The target was an ArsR/SmtB family transcription factor from Xanthovirga aplysinae, possibly a single domain of it. Its site was almost entirely helical, with a hydrophobic surface bordered by polar and charged side chains.

Target sequence: MDRLEFQAEFCKCLSDQTRIRMFELLLKNKRMQVSAFQEELQIPQSKTSRHLIYMKNIRVMKAEQDGNAVFYFLNPEYLQLAKDIFRAFKKFEQKQLAK

Starting binder, a 90-residue minibinder: SDEKVLSQLAKIFKAYMGDDSKVITAMARRLFAIMKKVSDIEDFVEEAAKLYKELSPEEKKALRKALFGIIALFIFLKKDEDDDDDDDDD

Structure prediction before any mutation:
Amino acid sequence: MDRLEFQAEFCKCLSDQTRIRMFELLLKNKRMQVSAFQEELQIPQSKTSRHLIYMKNIRVMKAEQDGNAVFYFLNPEYLQLAKDIFRAFKKFEQKQLAK
Amino acid sequence: SDEKVLSQLAKIFKAYMGDDSKVITAMARRLFAIMKKVSDIEDFVEEAAKLYKELSPEEKKALRKALFGIIALFIFLKKDEDDDDDDDDD
């Protein structure tokens, strides 16, 4: 996937509210199992896995095995990008409250 | 290119505003004008906040939902401008 195609996929990835919440959770918790996402987001395993597999396939997230468990985490290459995006959104929200 | 960025903006808004092409196009053009006007994310956030106040309730809802992707696009756009002679761009 070339750079422009990846950038387009990244923007598309953030066009889904469930995936945005998954990003937020991984910024807080560093890594999480599928079951933890299911519990926090209150969505079925099949929907949870589909989003996580998609995000892994476009290299936004990675998975690691630790014993019998699989953990998802933000690809370290894009961790600072994710932090910058969410920080900017928080500043946008603060400006709406400040009136 | 300008058309590619506008197309990406329109795609981001379409996910949240349905298929109203005139409204989507207008929102994409306004945001692109802001992206060209400012040089950093802090100024972009300021201008996006000003735009937000002018929007209809439906447009406000769509912008709030779309803003994560729009911010990502802005960061990518400005990084590319800073790395104009990047030979690692494969």

Binder helix 4 lay against the target's Phe10, Cys11, Leu14, Ile20, Leu81, Ile85, Phe86 and Phe89. Helix 3 covered target Ala88 and Phe92 and formed salt bridges with Lys91 and Lys95, while helix 1 reached target Ala8, Ser15 and Asp16.

All structures were computer models, and every binding effect was predicted from them rather than measured. Each variant was made from the running best, initially the starting binder, and its changes were carried forward only if it was superior by the score.

The first variant was E42D+A49S, in binder helix 3. Glu42 had packed and formed a salt bridge with target Lys91, and Ala49 had rested on Phe92 and Lys95. Predicted affinity was about the same. Asp42 kept the salt bridge without the packing, while Ser49 traded the Phe92 contact for a hydrogen bond to target Gln96. These small losses and gains may have balanced.

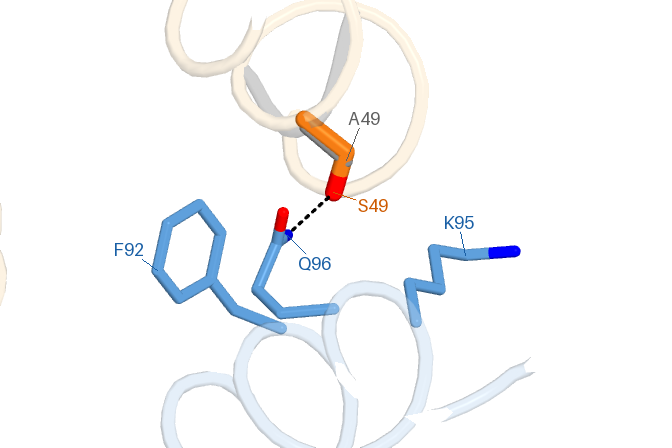
A49S near target Phe92, Lys95 and Gln96, with the old side chain gray, the new one orange and target residues blue. Throughout, dashed lines are the polar contacts of just the one model drawn; the text goes by what most predictions agree on, which may be fewer bonds.

K4R+R64F+F68P involved helices 1 and 4. Binder Lys4 had no steady contact, Arg64 paired with target Glu93, and Phe68 lay against Leu14, Ile20, Ile85, Phe86 and Phe89. The predicted effect was positive, and this variant became the running best. Arg4 reached target Leu4, Phe64 packed against Phe89, Phe92 and Glu93, and Pro68 retained Ile20, Phe86 and Phe89. Covering the target's aromatic rings may have been worth more than an exposed salt bridge. Proline usually strains a helix, but its compact nonpolar ring was accommodated here. No single change could be given the credit.

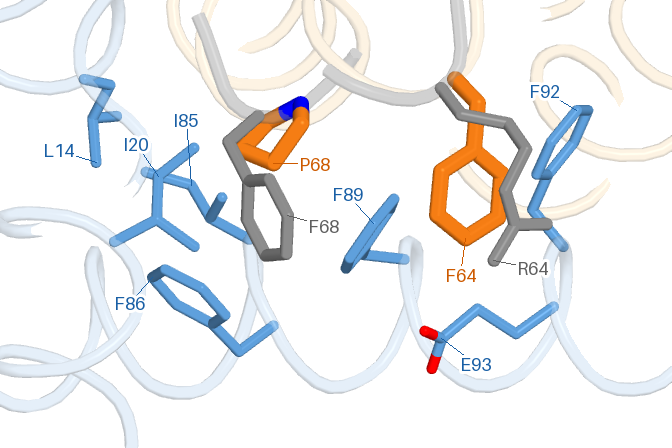
F68P and R64F beside target Ile20, Phe86, Phe89, Phe92 and Glu93.

In R4N+F64M, the binder gave up the arginine touching target Leu4 and the ring touching Phe89, Phe92 and Glu93. The predicted effect was neutral. Asn4 made no steady contact, but Met64 still covered both target phenylalanines. This suggested that the Leu4 contact was dispensable and that position 64 could be hydrophobic without being aromatic.

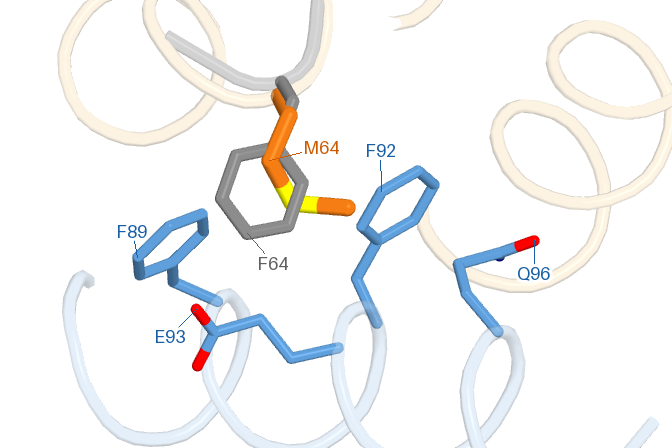
F64M with target Phe89, Phe92, Glu93 and Gln96.

P68D+G69S+F76Y lay entirely in helix 4. Binder Pro68 had contacted target Ile20, Phe86 and Phe89, Gly69 had grazed Cys11 and Leu14, and Phe76 had lain against Gln7, Phe10, Cys11 and Leu81. Predicted affinity decreased sharply. The binder could not be placed reliably, so no new contacts could be read. All the changes brought polarity to a nonpolar surface, and burying a charge at position 68 was a plausible cost.

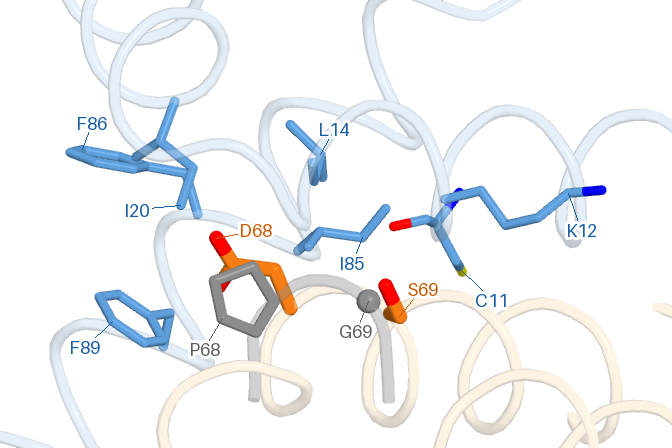
P68D and G69S with target Cys11, Leu14, Ile20, Phe86 and Phe89.

Next came E46A+F64H+F76Y. Binder Glu46 had paired with target Lys95, Phe64 had covered Phe89, Phe92 and Glu93, and Phe76 had occupied the patch around Phe10. This variant was far inferior by the score. Ala46 lost the salt bridge, and His64 hydrogen-bonded to Glu93 but left Phe92. Tyr76 kept its predecessor's neighbors, though its hydroxyl may have suited them poorly. Binder Gln8 and Tyr16 also lost contacts, and a new salt bridge from binder Asp83 to target Arg3 evidently did not compensate.

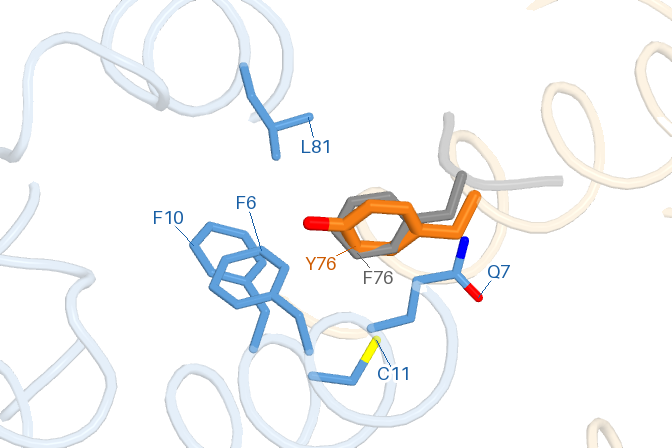
F76Y among target Phe6, Gln7, Phe10, Cys11 and Leu81.

K65Y+D80E altered polar residues of helix 4. Binder Lys65 had packed against target Gln17 and made a backbone hydrogen bond to it, while Asp80 had paired with Arg3 and hydrogen-bonded to Gln7. Predicted affinity hardly moved. Tyr65 kept only the packing, and Glu80 merely brushed target Leu4. The lost bonds were either minor or offset by new contacts, including a backbone hydrogen bond from binder Ala66 to target Ser15.

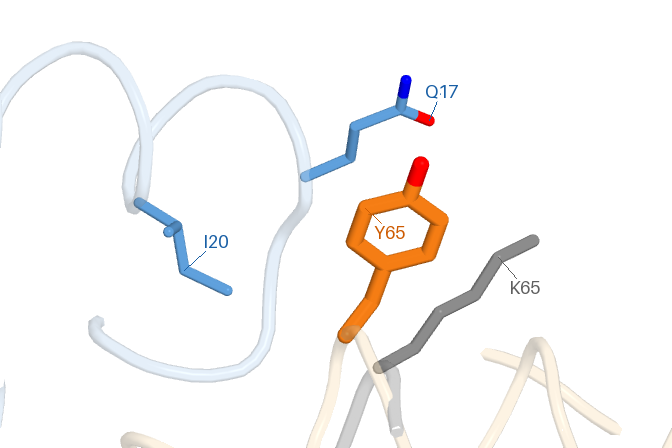
K65Y next to target Gln17 and Ile20.

I71L+F76S changed the middle of the same helix, where binder Ile71 met target Ile85, Ala88 and Phe89, and Phe76 met Gln7, Phe10, Cys11 and Leu81. The predicted effect was strongly negative. Leu71 lost Ile85, Ser76 reached only Gln7, and binder Gln8 and Tyr16 lost contacts too. Removing the large ring probably left hydrophobic surface uncovered, although the altered branching at position 71 could also have contributed.

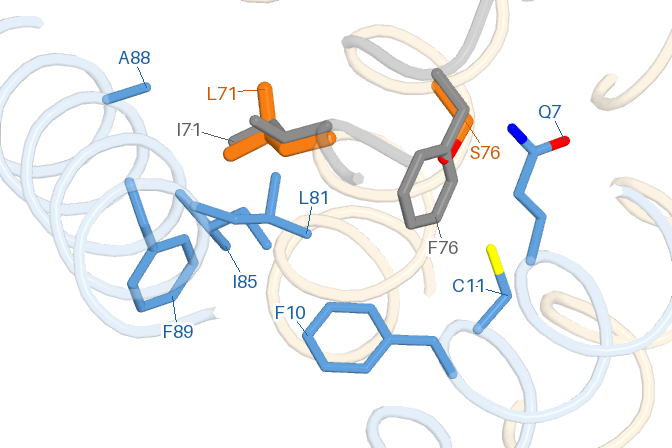
I71L and F76S with target Gln7, Phe10, Leu81, Ile85 and Phe89.

A15S+P68A replaced binder Ala15, which rested on target Ser15 from helix 1, and Pro68, which touched Ile20, Phe86 and Phe89. Predicted affinity decreased. The new serine scarcely reached the target, and Ala68 retained only Ile20. Alanine favors helices more than proline does, but it was probably too small to cover the target's aromatic rings.

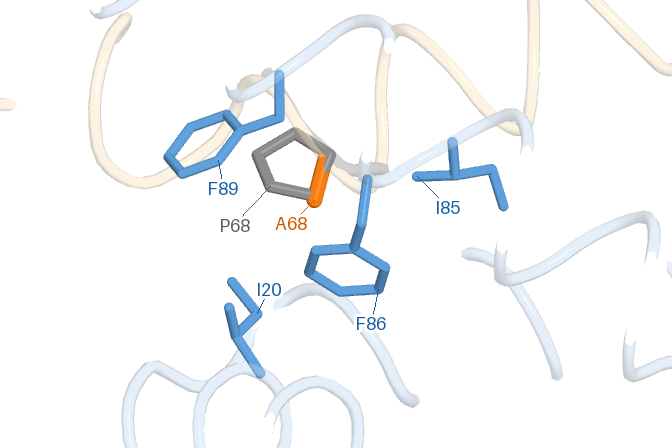
P68A facing target Ile20, Ile85, Phe86 and Phe89.

L67M+G69A followed, both in helix 4. Binder Leu67 had packed against target Phe89 and Phe92, and Gly69 had only skimmed Cys11 and Leu14. The variant was superior by the score and became the running best. Met67 kept the same partners, while Ala69 now packed against Cys11 and Leu14. The added methyl group probably filled a small gap and steadied the helix, though the flexible methionine may also have fitted the rings better.

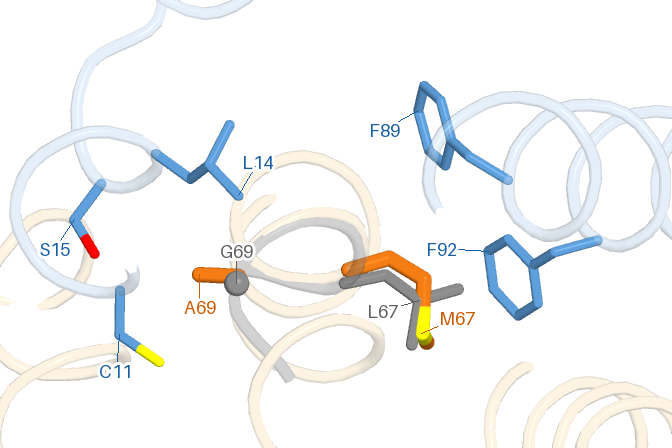
L67M and G69A with target Cys11, Leu14, Ser15, Phe89 and Phe92.

K65S+M67Y+A69L revisited this stretch, where binder Lys65 engaged target Gln17, Met67 touched Phe89 and Phe92, and Ala69 touched Cys11 and Leu14. There was a large decrease in predicted affinity. Ser65 lost the backbone hydrogen bond, Tyr67 kept both phenylalanines, and Leu69 extended to target Ser15. Binder Arg4, Gln8 and Tyr16 all lost contacts, suggesting that the added bulk pushed helix 1 away from the target.

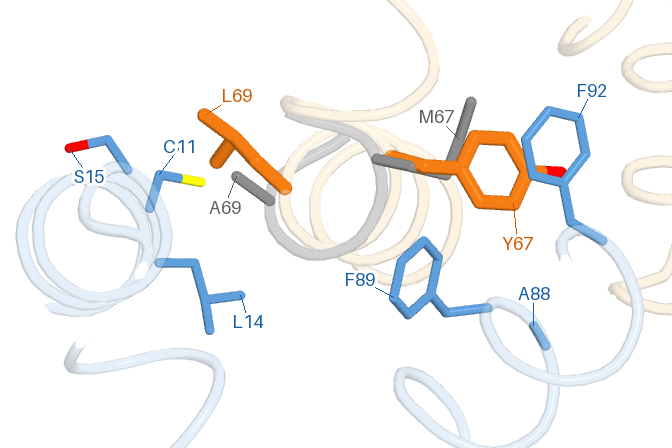
A69L and M67Y beside target Cys11, Leu14, Ser15, Phe89 and Phe92.

In E46D+K65N+A72L, the original binder residues had contacted target Lys95, Gln17 and Ile85, respectively. The predicted effect was negligible. Asp46 kept the salt bridge, and Asn65 kept both the packing and the backbone hydrogen bond. Leu72 spread across target Phe10, Cys11, Leu14, Leu81 and Ile85. The contacts did not explain why this broader packing brought no gain.

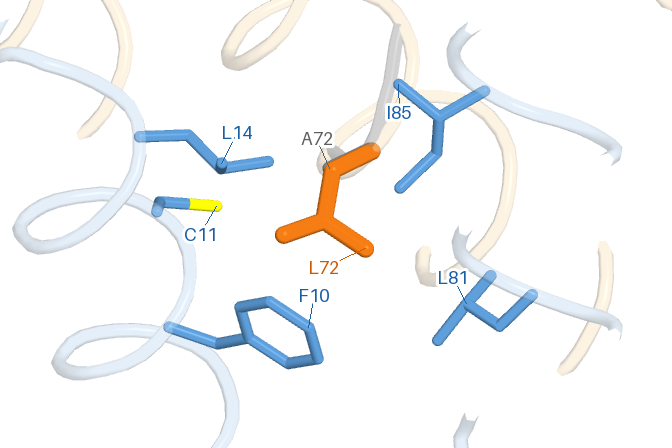
A72L among target Phe10, Cys11, Leu14, Leu81 and Ile85.

Q8M+K65N+A72L combined those helix 4 changes, at residues touching target Gln17 and Ile85, with replacement of binder Gln8, which lay against Ala8. It was level with the running best by the score. Met8 added target Cys11, and Asn65 and Leu72 behaved as before. The extra nonpolar contact was apparently tolerated without being useful.

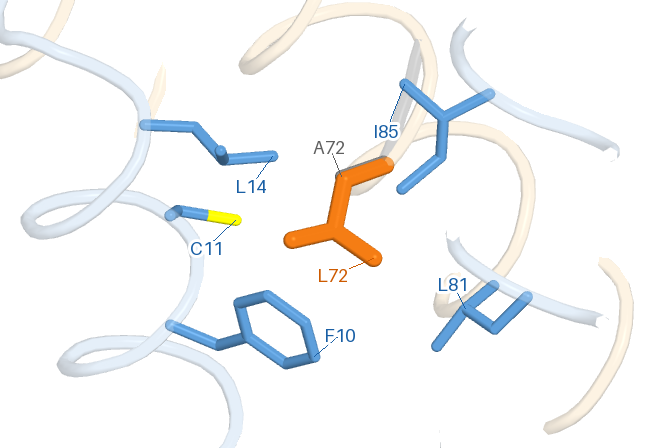
A72L with target Phe10, Cys11, Leu14, Leu81 and Ile85.

R4Y+A15V+I75L changed binder Arg4, on target Leu4; Ala15, now just short of packing on Ser15; and Ile75, on Leu81 and Ile85. Predicted affinity stayed roughly constant. Tyr4 added a hydrogen bond to the Leu4 backbone, Val15 packed against Ser15, and Leu75 also reached Asp84. Contacts lost by binder Tyr16, Glu42 and Pro68 may have canceled these gains.

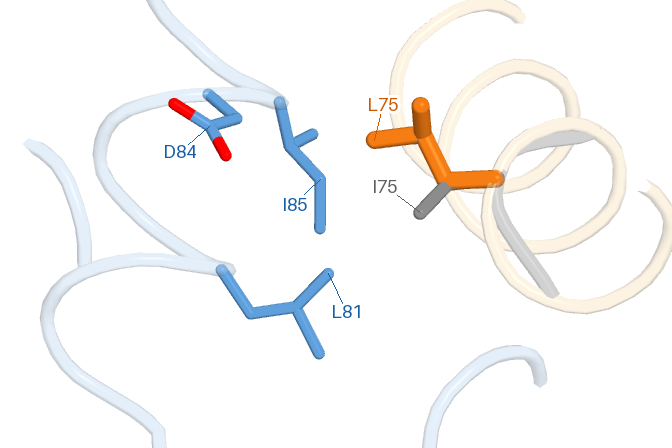
I75L near target Leu81, Asp84 and Ile85.

Q8M+E42D acted where binder Gln8 met target Ala8 and Glu42 met Lys91. Again the predicted effect was neutral. Met8 reached Cys11 as well as Ala8, and Asp42 formed salt bridges with both Arg87 and Lys91. Such exposed pairs compete with water, which may explain why another added little.

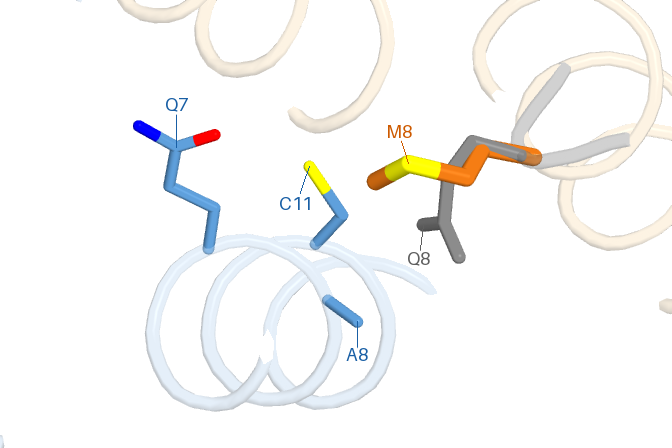
Q8M beside target Gln7, Ala8 and Cys11.

L63V+A72V placed valines in helix 4, where binder Leu63 had touched target Phe92 and Ala72 had touched Ile85. The predicted effect was negative. Val63 lost steady contact, while Val72 added target Phe10, Cys11 and Leu14, and binder Phe76 lost Cys11. Since the larger leucine had been tolerated at position 72, size alone was an unlikely cause. The lost Phe92 contact or valine's poor fit in helices was more plausible.

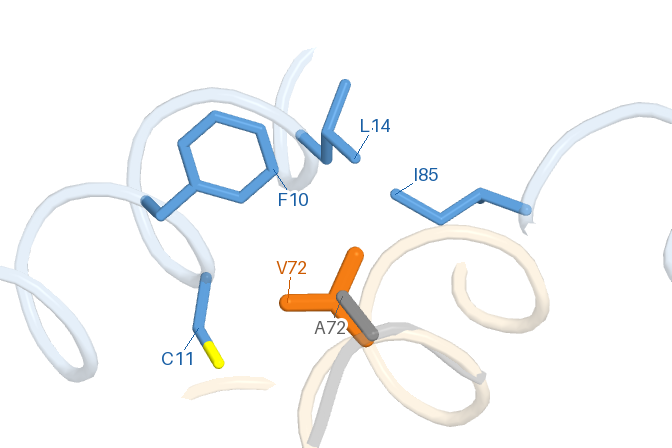
A72V with target Phe10, Cys11, Leu14 and Ile85.

Y52I+A69V+I75V spanned helices 3 and 4. Binder Tyr52 had packed against target Phe92 and Gln96, Ala69 against Cys11 and Leu14, and Ile75 against Leu81 and Ile85. This variant was inferior by the score. Ile52 and Val69 kept their partners, but Val75 barely reached its own. Binder Arg4, Gln8 and Tyr16 lost contacts, as they had with Leu69, so crowding at position 69 may have compounded looser packing at 75.

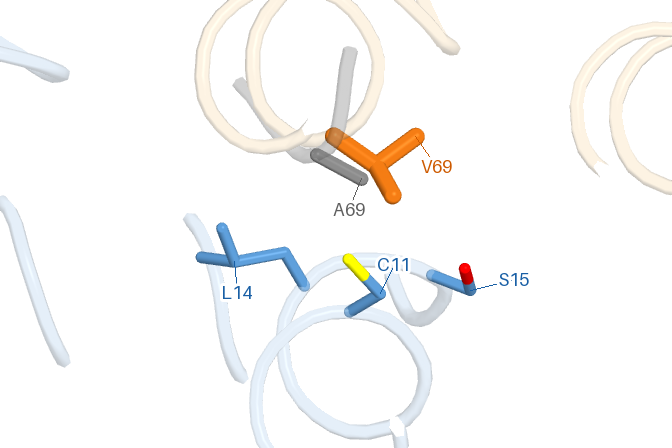
A69V facing target Cys11, Leu14 and Ser15.

A72L+I75Y enlarged binder Ala72, which touched target Ile85, and Ile75, which touched Leu81 and Ile85. Predicted affinity was essentially unchanged. Leu72 again spread toward target Phe10 and Leu14, and Tyr75 added Asp84, but binder Phe76 lost Leu81 and Glu42 lost its packing on Lys91. The larger side chains seemed to redistribute contact without improving it.

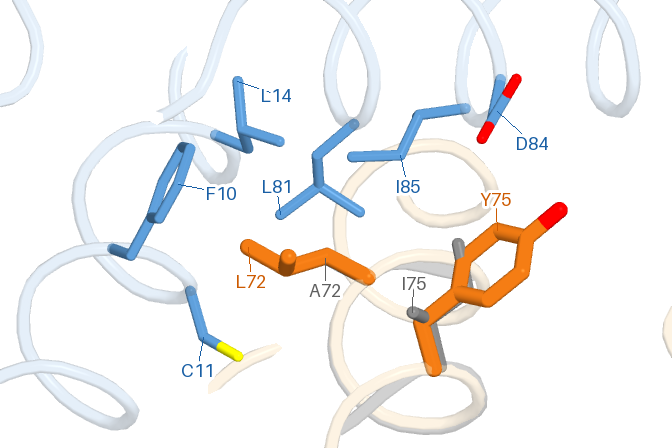
A72L and I75Y with target Phe10, Leu14, Leu81, Asp84 and Ile85.

E46D+A49S concerned helix 3, where binder Glu46 paired with target Lys95 and Ala49 rested on Phe92 and Lys95. The score showed no clear difference. Asp46 preserved the salt bridge, Ser49 again exchanged Phe92 for a hydrogen bond to Gln96, and binder Glu42 lost its packing on Lys91. This edge of the interface appeared to accept modest polar changes.

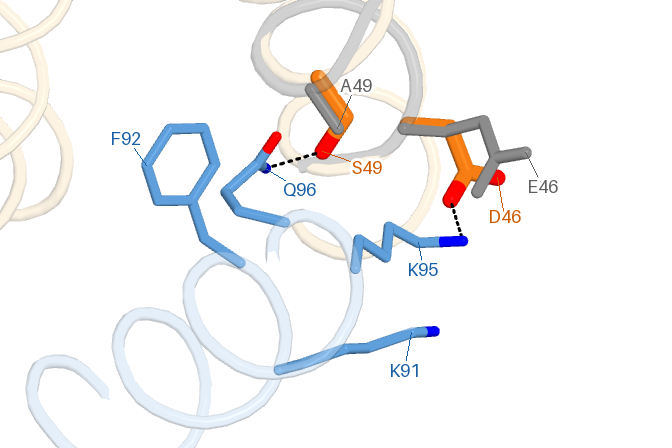
A49S and E46D near target Lys91, Phe92, Lys95 and Gln96.

The best design overall carried K4R+R64F+L67M+F68P+G69A. It was far superior to the starting binder by the score, and its interface was modelled with confidence.

Final sequence: SDERVLSQLAKIFKAYMGDDSKVITAMARRLFAIMKKVSDIEDFVEEAAKLYKELSPEEKKALFKAMPAIIALFIFLKKDEDDDDDDDDD

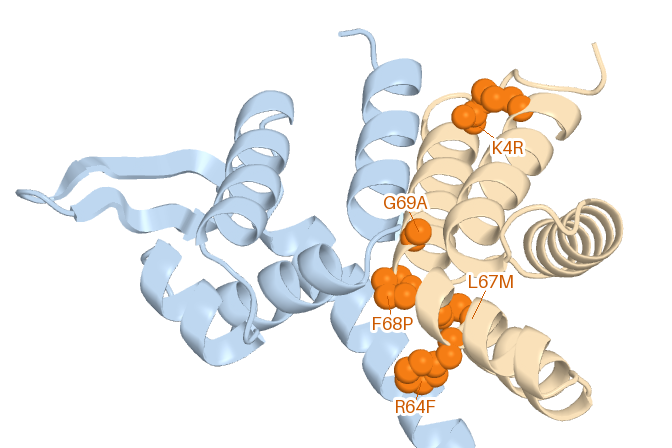
The final complex, with the target pale blue, the binder pale orange and side chains that differ from the start as orange spheres.

The predictions favored a closely fitted hydrophobic face on binder helix 4, although the combined changes left individual contributions uncertain. Against target Phe89 and Phe92, they favored phenylalanine or methionine at binder position 64 and methionine at 67, with Leu63 also on Phe92. Proline suited position 68, facing target Ile20, Phe86 and Phe89, and alanine suited the apparently tight space at 69, facing Cys11 and Leu14. Binder Ile71, a side chain at least as large as isoleucine at 75, and Phe76 covered the surface from target Ala88 and Ile85 to Leu81 and Phe10.

Around this core, the favored designs kept binder Tyr16 hydrogen-bonded near target Ser15 and Asp16, Val45 and Tyr52 on Phe92, and either glutamate or aspartate at 42 and 46 opposite Lys91 and Lys95. Binder positions 4, 8, 49, 65 and 80 accepted alternatives, and leucine at 72 brought no predicted gain. The predictions argued for avoiding polar groups at 64, 68, 69 and 76, anything larger than alanine at 69, and shorter side chains at 63, 68, 75 and 76.